User: The target is an HPt domain-containing protein from Bacteroidota: MTLKSKLDFRYLETMAAGDPKTIKTLLEGLRSELRDDLPRARLLLQAKDWAGLERFCHHFKSTLSFSGHAALVAANESLWKIAKQQGKSSTDTDALLKKMEQYANLVTQEVNRLLKNS

The starting antibody Fv, numbered sequentially along each chain, is: VH: EVQLQQSGPELEKPGASVKISCMASGYTVTDYEMNWVKQSNGKSLEWIGNIDFSLGAGRYNQKFKDKATLTVDKSSSTAYMQLKSLTSEDSAVYYCAREYYEDSGPSYFDYWGQGTSVTVSS VL: DIVMTQSPATLSVTPGDRVSLSCRASQSVAERLHWYQQKSHESPRLLIKYFSQSGIPSRFSGSGSGSDFTLSINSVEPEDVGVYYCQNHNLFLLTFGSGTKLEIK

Folding the sequences together gives this model.
Amino acid sequence: MTLKSKLDFRYLETMAAGDPKTIKTLLEGLRSELRDDLPRARLLLQAKDWAGLERFCHHFKSTLSFSGHAALVAANESLWKIAKQQGKSSTDTDALLKKMEQYANLVTQEVNRLLKNS
Amino acid sequence: EVQLQQSGPELEKPGASVKISCMASGYTVTDYEMNWVKQSNGKSLEWIGNIDFSLGAGRYNQKFKDKATLTVDKSSSTAYMQLKSLTSEDSAVYYCAREYYEDSGPSYFDYWGQGTSVTVSS
Amino acid sequence: DIVMTQSPATLSVTPGDRVSLSCRASQSVAERLHWYQQKSHESPRLLIKYFSQSGIPSRFSGSGSGSDFTLSINSVEPEDVGVYYCQNHNLFLLTFGSGTKLEIK
């Protein structure tokens, strides 16, 4: 099964071996992780818990590999690097996280559309 | 030396609750996540969930979301798991295990507690 | 969800035998698979991580990819008795295999 989307779900389709039931399960899992896990990053950033944020970004990378959103993947990598350097960066980390939250909302909207049309 | 010391065996009645402890020593607990694993006699291991000492919020296997509650106490370096509404199916050995990973590699459990036996009798 | 099936359930061998323990995932897990050993009355311990070997006897090796993985023991020693579990950390869930019990005799 090949998903028709502006996002690149080829990795998700490969991991599902093209099986429609597994694709649906992975899309539902992606949506749940974006909703439930991403708020942890906001809390960790507010607490300036850089070690915790690094662990979050490491965990979230696996989730984002299914997202089809290259800019979200890149933003998570940037946040991970900032966390590894104990927050020492010229990048506005709050703005980066806001962008990640916006990208995650777009991915969620696209997943919802795909799940309705299946 | 990293050590995870779990609380002792529990014998409980159906419908009761139990709280198991896992005291960590030999490392900075806020640098690692703690996992909980169920082992039923003659069955494979089942992942229950994990918890971050810094954040104090757990992630759960959906199967255990309504059964287990994970908490931590940073000051005592102790993680806890509470099991509620016990049934005979909850009789098992429960392990805590420290999560580790290298760079961008996948996570694994590098240190385990000795296990806590929970027996639920009628 | 990914189901990790290990075979055989029990493997009875003679010391010195070369053995292979199989772990099959219901879907591809992209080589994100670890092996644990549990000896009698002990907790599990990490044996092989992501096909990397560190601090374990050289007779143990891991191989495979996608959905089919193998733990090999070149020459079984009496102390290798125990249960071997594969583990996958993928697809938002951490899953263990059903286990293979290794016995001597």
């Amino acid at each position: 099964m090949t998903l028709k989307s502006k996002l690149d779900f080829r990795y998700l389709e490969t991991m599902a071996a093209g099986d429609p039931k597994t694709i649906k399960t992975l899309l539902e899992g992606l949506r749940s992780e974006l909703r439930d896990d991403l708020p942890r990053a906001r809390l960790l950033l507010q607490a300036k818990d850089w070690a915790g944020l690094e662990r979050f970004c490491h965990h979230f990378k696996s989730t984002l590999s299914f997202s089809g959103h290259a800019a979200l993947v890149a933003a998570n990598e940037s946040l991970w690097k900032i966390a590894k350097q104990q927050g020492k960066s010229s990048t506005d980390t709050d703005a980066l996280l806001k962008k990640m939250e916006q990208y995650a909302n777009l991915v969620t909207q696209e997943v919802n559309r795909l799940l309705k049309n299946s | 030396e990293v050590q995870l010391q779990q609380s002792g065996p529990e014998l409980e009645k159906p419908g009761a609750s139990v709280k198991i402890s896992c005291m960590a020593s030999g490392y900075t607990v806020t640098d690692y996540e703690m996992n909980w694993v169920k082992q039923s006699n003659g069955k494979s291991l089942e992942w229950i969930g994990n918890i971050d000492f810094s954040l104090g919020a757990g992630r759960y296997n959906q199967k255990f979301k309504d059964k287990a509650t994970l908490t931590v106490d940073k000051s005592s370096s102790t993680a806890y798991m509470q099991l509620k509404s016990l049934t005979s199916e909850d009789s098992a050995v429960y392990y805590c295990a420290r999560e580790y990973y290298e760079d961008s590699g996948p996570s694994y459990f590098d240190y385990w507690g000795q296990g806590t036996s929970v027996t639920v009798s009628s | 969800d990914i189901v990790m099936t290990q075979s055989p359930a029990t493997l009875s061998v003679t010391p010195g035998d070369r053995v292979s323990l199989s772990c099959r995932a219901s879907q591809s897990v992209a080589e994100r698979l670890h092996w644990y050993q549990q000896k009698s009355h002990e907790s599990p311990r990490l044996l092989i991580k992501y096909f990397s070997q560190s601090g374990i006897p050289s007779r143990f090796s891991g191989s495979g990819s996608g959905s089919d993985f193998t733990l090999s023991i070149n020459s079984v020693e009496p102390e290798d008795v125990g249960v071997y579990y594969c583990q996958n950390h993928n697809l938002f869930l951490l899953t263990f295999g059903s286990g293979t019990k290794l016995e001597i005799k």

Expert: The structures and binding outcomes here are all predictions, with no experimental measurements behind them.

User: Does the VH D52->S variant bind the target more tightly than the starting baseline?

Expert: No, predicted binding is weaker. VH D52, in CDR-H2, forms a salt bridge with target R55, which the neutral serine only grazes. New hydrogen bonds from VH S54 to target R55 and VL Q27 to target T22 apparently do not compensate.

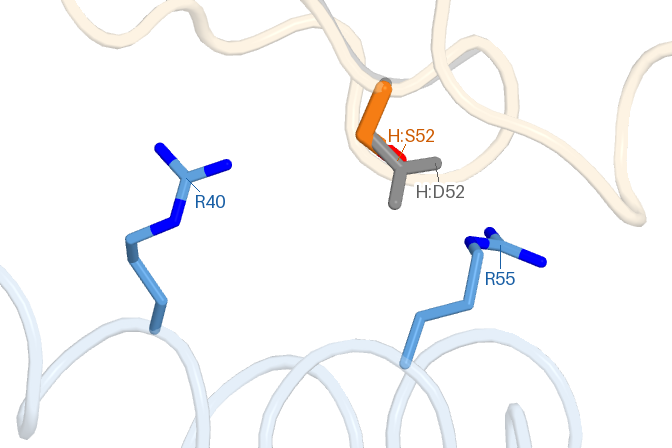
VH D52->S, with the old side chain gray, the new one orange, and target R40 and R55 blue. Here and below, any dashes link polar atoms that lie close in one sampled model; only those that persist from model to model count as bonds in the text.

User: What is your best estimate of how VH D52->T affects binding?

Expert: It weakens binding, by this prediction. Threonine gives up the salt bridge without finding a lasting contact in exchange, which probably explains the cost. The VH A57 backbone also loses its hydrogen bond to target R40.

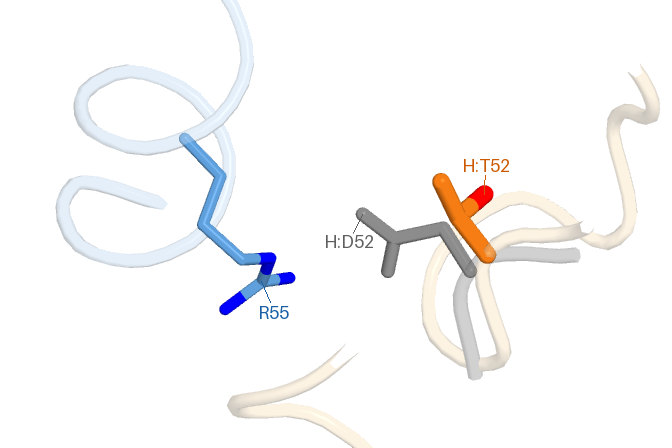
VH D52->T beside target R55.

User: Would swapping the baseline for VH S54->R/VL F92->N improve our hit?

Expert: No, it is a large predicted setback. In the baseline, VH S54 hydrogen-bonds to target D49, while VL F92, in CDR-L3, rests against target G29, L30, E33 and T63. The variant cannot be placed reliably, so its contacts are unknown and neither change can be singled out.

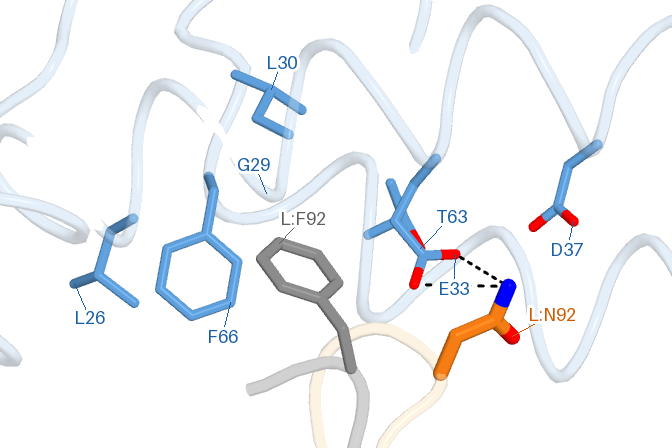
VL F92->N with target G29, L30, E33 and T63.

User: Would VL F92->Q tighten or loosen the grip?

Expert: Loosen it, the prediction says. Glutamine lies against target E33 and H59 and hydrogen-bonds to target D37, but drops the ring's contacts with target G29, L30 and T63. This helical surface seems to reward aromatic packing more than an added polar bond.

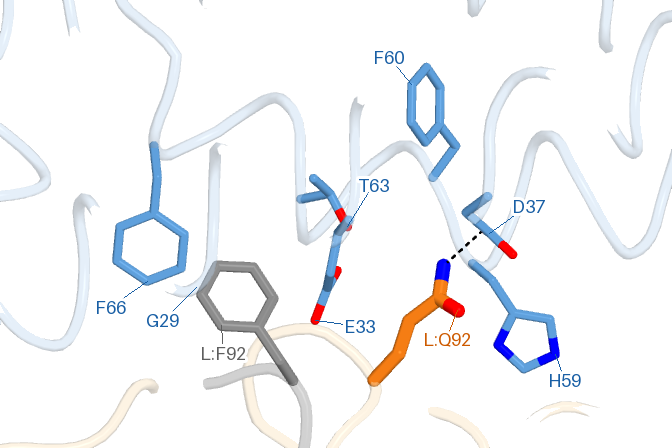
VL F92->Q with target E33, D37, H59 and T63.

User: Does VH D52->R/VH Y101->R weaken or strengthen the association?

Expert: It greatly weakens the modelled association. VH D52 pairs with target R55, and VH Y101, in CDR-H3, leans on target R55 and H58. Two arginines could be repelled by this basic patch, but no dependable pose emerges to support that inference.

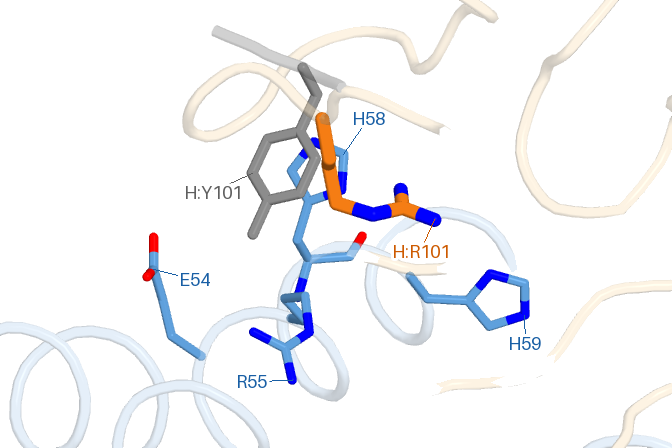
VH Y101->R, overlaid on the earlier pose, with target E54, R55, H58 and H59.

User: Should VH T30->E be considered a gain-of-binding variant?

Expert: No, predicted binding is about the same, and the baseline stays. Either residue at this CDR-H1 position hydrogen-bonds to target R55 through its backbone, which may be why the side chain matters little.

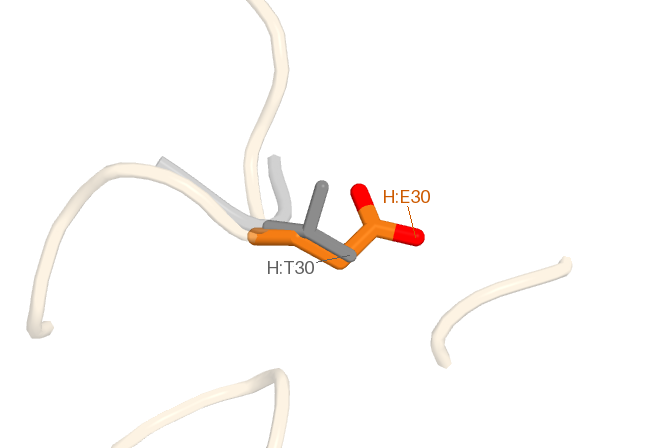
VH T30->E, with no target residue near enough to draw.

User: Does VH R59->L/VL L91->S/VL F92->L bind more tightly than the baseline?

Expert: No, computed binding is weaker. In the baseline, VH R59 forms a salt bridge with target D37, and VL L91 touches target L26 and F66. The variant adopts a different pose: VH L59 meets target T91, A95 and L96, VL L92 moves to target A75, S78, T91 and L96, and VL S91 has no stable partner. Removing a charge pair and an aromatic ring together may undermine the original site, though the individual effects are unresolved.

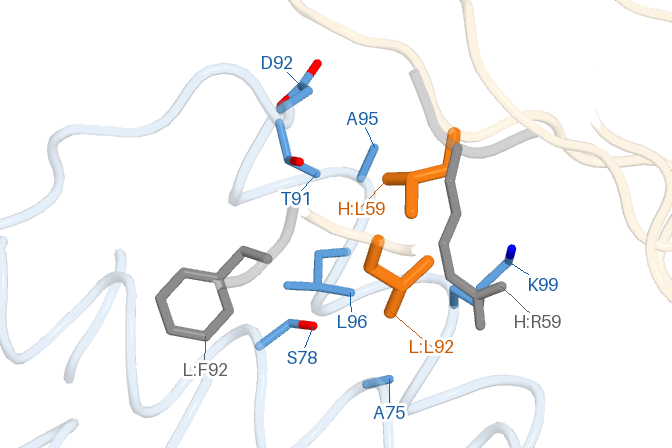
VL F92->L/VH R59->L, with the old binder overlaid on the new pose, near target A75, S78, T91, A95 and L96.

User: Would you estimate that VL L91->S alone strengthens, weakens or preserves binding?

Expert: It strengthens predicted binding and becomes the baseline. Where leucine touches target L26 and F66, serine sits against target S62 and T63, hydrogen-bonding to the latter. A small hydroxyl side chain plausibly suits these polar neighbours. VH K65 also gains a salt bridge with target D36.

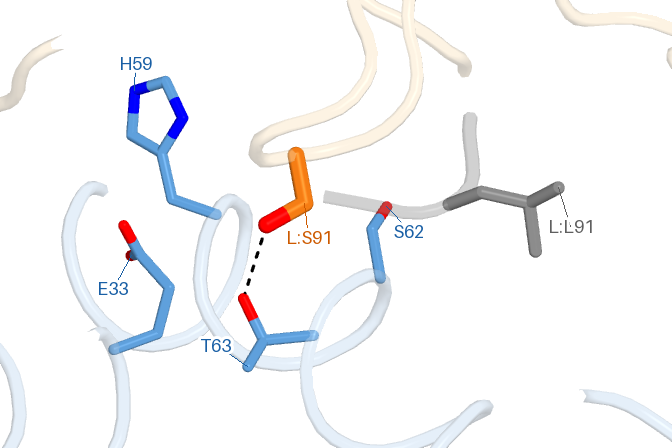
VL L91->S, with the old binder overlaid on the new pose, near target S62 and T63.

User: Would moving to VH N50->Y/VH S54->E/VL R32->K improve our hit?

Expert: No, the prediction is a major setback. VH N50 has no consistent contact in the baseline, while VH S54 and VL R32 hydrogen-bond to target D49 and Y11, respectively. Glutamate might repel target D49, but the variant has no trustworthy pose, so the cause remains open.

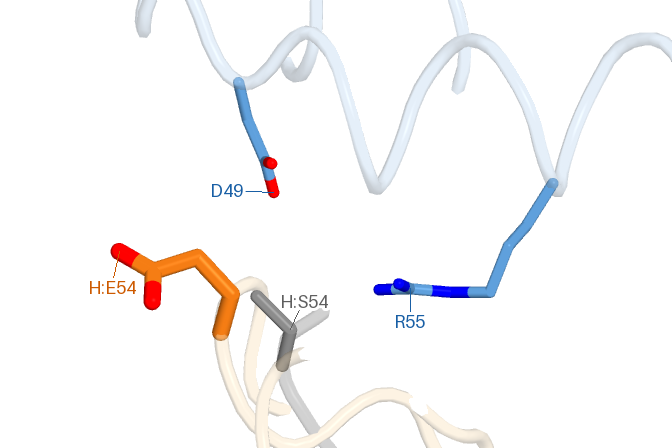
VH S54->E with target D49 and R55.

User: Would VH E99->D/VH S104->D tighten or loosen the grip?

Expert: Tighten it, as modelled, and both CDR-H3 changes join the baseline. VH position 99 has no steady contact before or after. VH D104 keeps serine's packing against target W80 and adds a backbone hydrogen bond to target K61, whose positive charge may suit a nearby acid. The VH K65 salt bridge and the VL F92 contact with target T63 disappear. Neither change can take the credit alone.

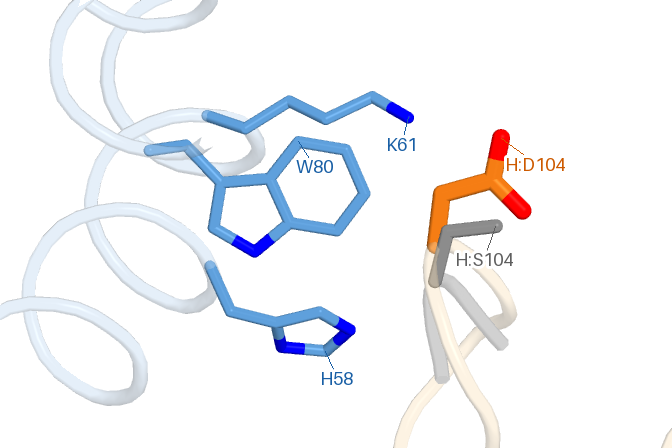
VH S104->D with target H58, K61 and W80.

User: Does VH Y101->Q/VH S107->N/VL N90->K weaken or strengthen the association?

Expert: It sharply weakens the predicted association. VH Q101 still meets target R55 and H58 but lacks tyrosine's packing and hydrogen bond with target E54. VH position 107 only brushes target H58 either way. VL K90 keeps asparagine's contact with target F66 and adds hydrogen bonds to target Y11 and S65.

However, the pose shifts, VH D104 leaves target W80, and VH G105 loses its backbone hydrogen bond to target H58. The disturbance to CDR-H3 seems to outweigh the new bonds.

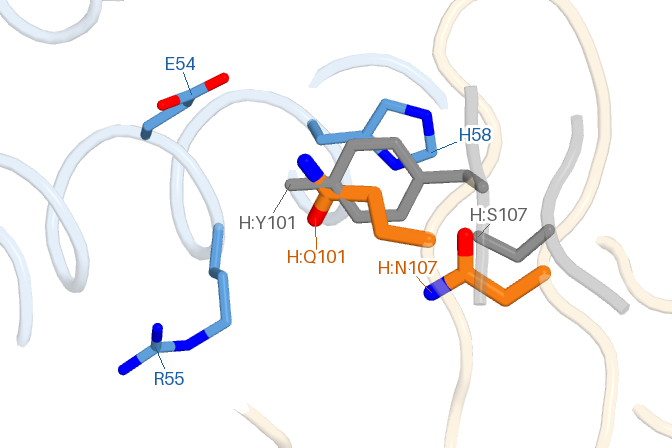
VH Y101->Q/VH S107->N with target E54, R55 and H58.

User: Should VH D52->Y/VH S54->G/VL N90->H count as a gain-of-binding variant?

Expert: Yes, it gains predicted binding, and all three changes enter the baseline. VH Y52 trades the salt bridge with target R55 for packing against target L44, D49 and G52, with hydrogen bonds to target D49 and the G52 backbone. Unlike serine or threonine, it replaces what it removes. VH G54 gives up serine's bond to target D49, perhaps leaving room for the ring.

VL H90 keeps target F66, reaches target Y11 and S62, and hydrogen-bonds to target S65 and the S62 backbone. Elsewhere, VH D104 gains a salt bridge with target K61, while VH Y101 loses its bond to target E54. The gain belongs to the set as a whole.

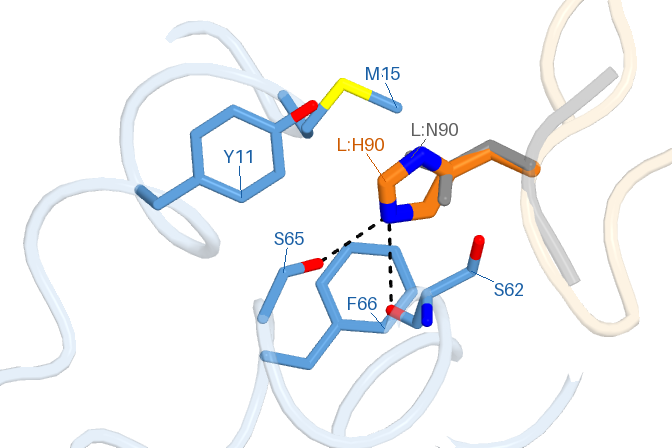
VL N90->H with target Y11, S62, S65 and F66.

User: Does VH Y101->D/VL S91->L bind more tightly than the baseline?

Expert: No, binding is expected to be far weaker. Aspartate removes the ring lying against target R55 and H58, and leucine removes the hydroxyl bonded to target T63. Both losses plausibly matter, but the variant's placement is too uncertain to describe new contacts.

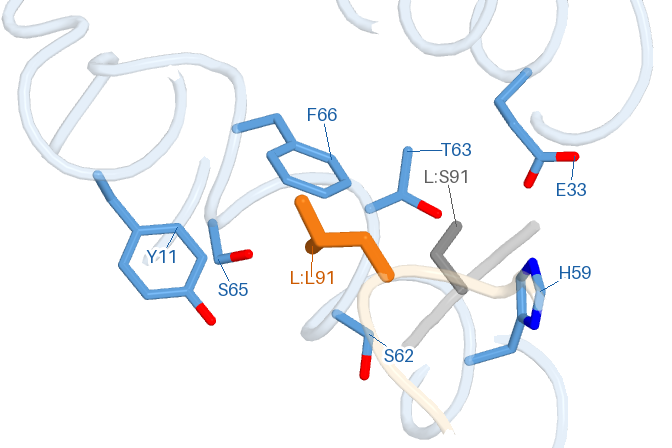
VL S91->L, overlaid on the earlier pose, with target S62, T63 and F66.

User: What is your estimate for VH R59->V/VL Q27->Y?

Expert: It weakens binding, by this prediction. VH R59 pairs with target D37, hydrogen-bonds to target H59 and lies along target R40 despite their like charges. The short valine merely skims target R40. In CDR-L1, VL Y27 keeps glutamine's contact with target M15 but loses A16, and VH D31 and A57 also shed contacts. Losing arginine's reach and charge is a plausible cause, though not isolated here.

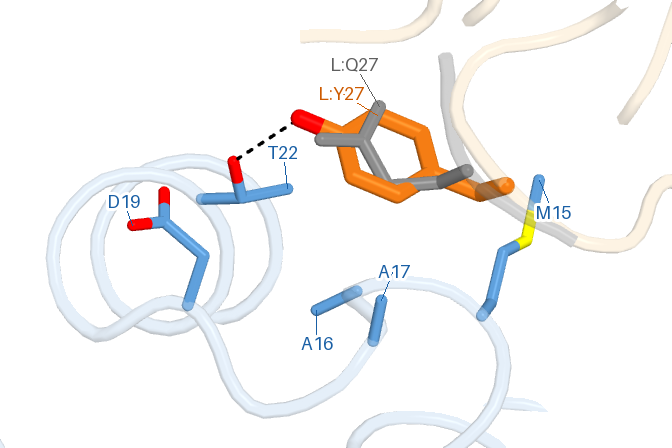
VL Q27->Y with target M15, A16 and T22.

User: Which design is best overall, and what does this target want from a binder?

Expert: The best carries VH D52->Y/VH S54->G/VH E99->D/VH S104->D/VL N90->H/VL L91->S. It has a confidently modelled interface and is predicted to bind far better than the start: VH: EVQLQQSGPELEKPGASVKISCMASGYTVTDYEMNWVKQSNGKSLEWIGNIYFGLGAGRYNQKFKDKATLTVDKSSSTAYMQLKSLTSEDSAVYYCARDYYEDDGPSYFDYWGQGTSVTVSS VL: DIVMTQSPATLSVTPGDRVSLSCRASQSVAERLHWYQQKSHESPRLLIKYFSQSGIPSRFSGSGSGSDFTLSINSVEPEDVGVYYCQNHHSFLLTFGSGTKLEIK

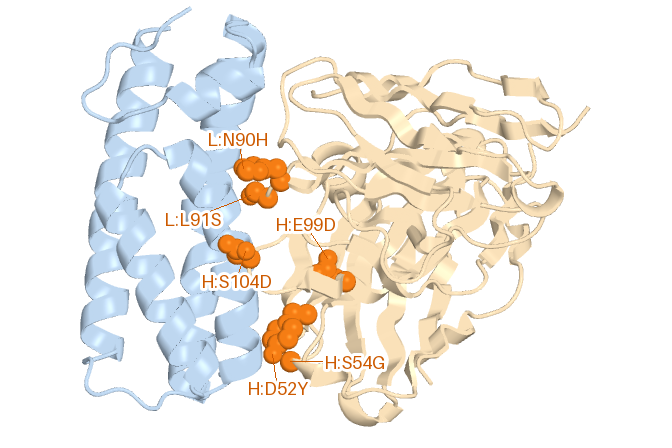
The final complex, with the target pale blue, the binder pale orange, and side chains that differ from the start as orange spheres.

On VH, the predictions favor an aromatic Y101 against target R55 and H58, flanked by acids: in the final model, VH D99 pairs with target R55 and VH D104 with target K61. They also favor a long, basic VH R59 reaching target D37, and VH Y52, accompanied by VH G54, covering target L44 and D49.

On VL, they favor H90 bonding near target S62 and S65, a small polar S91 at target T63, and an aromatic F92 that joins VL L93 against the hydrophobic target L26 and F66.

They argue against small neutral residues at VH 52 and polar replacements for VL F92. On the evidence of combined changes only, they also discourage removing the VH Y101 ring, shortening VH R59, putting a charge at VH 54, or crowding target R55 with arginines.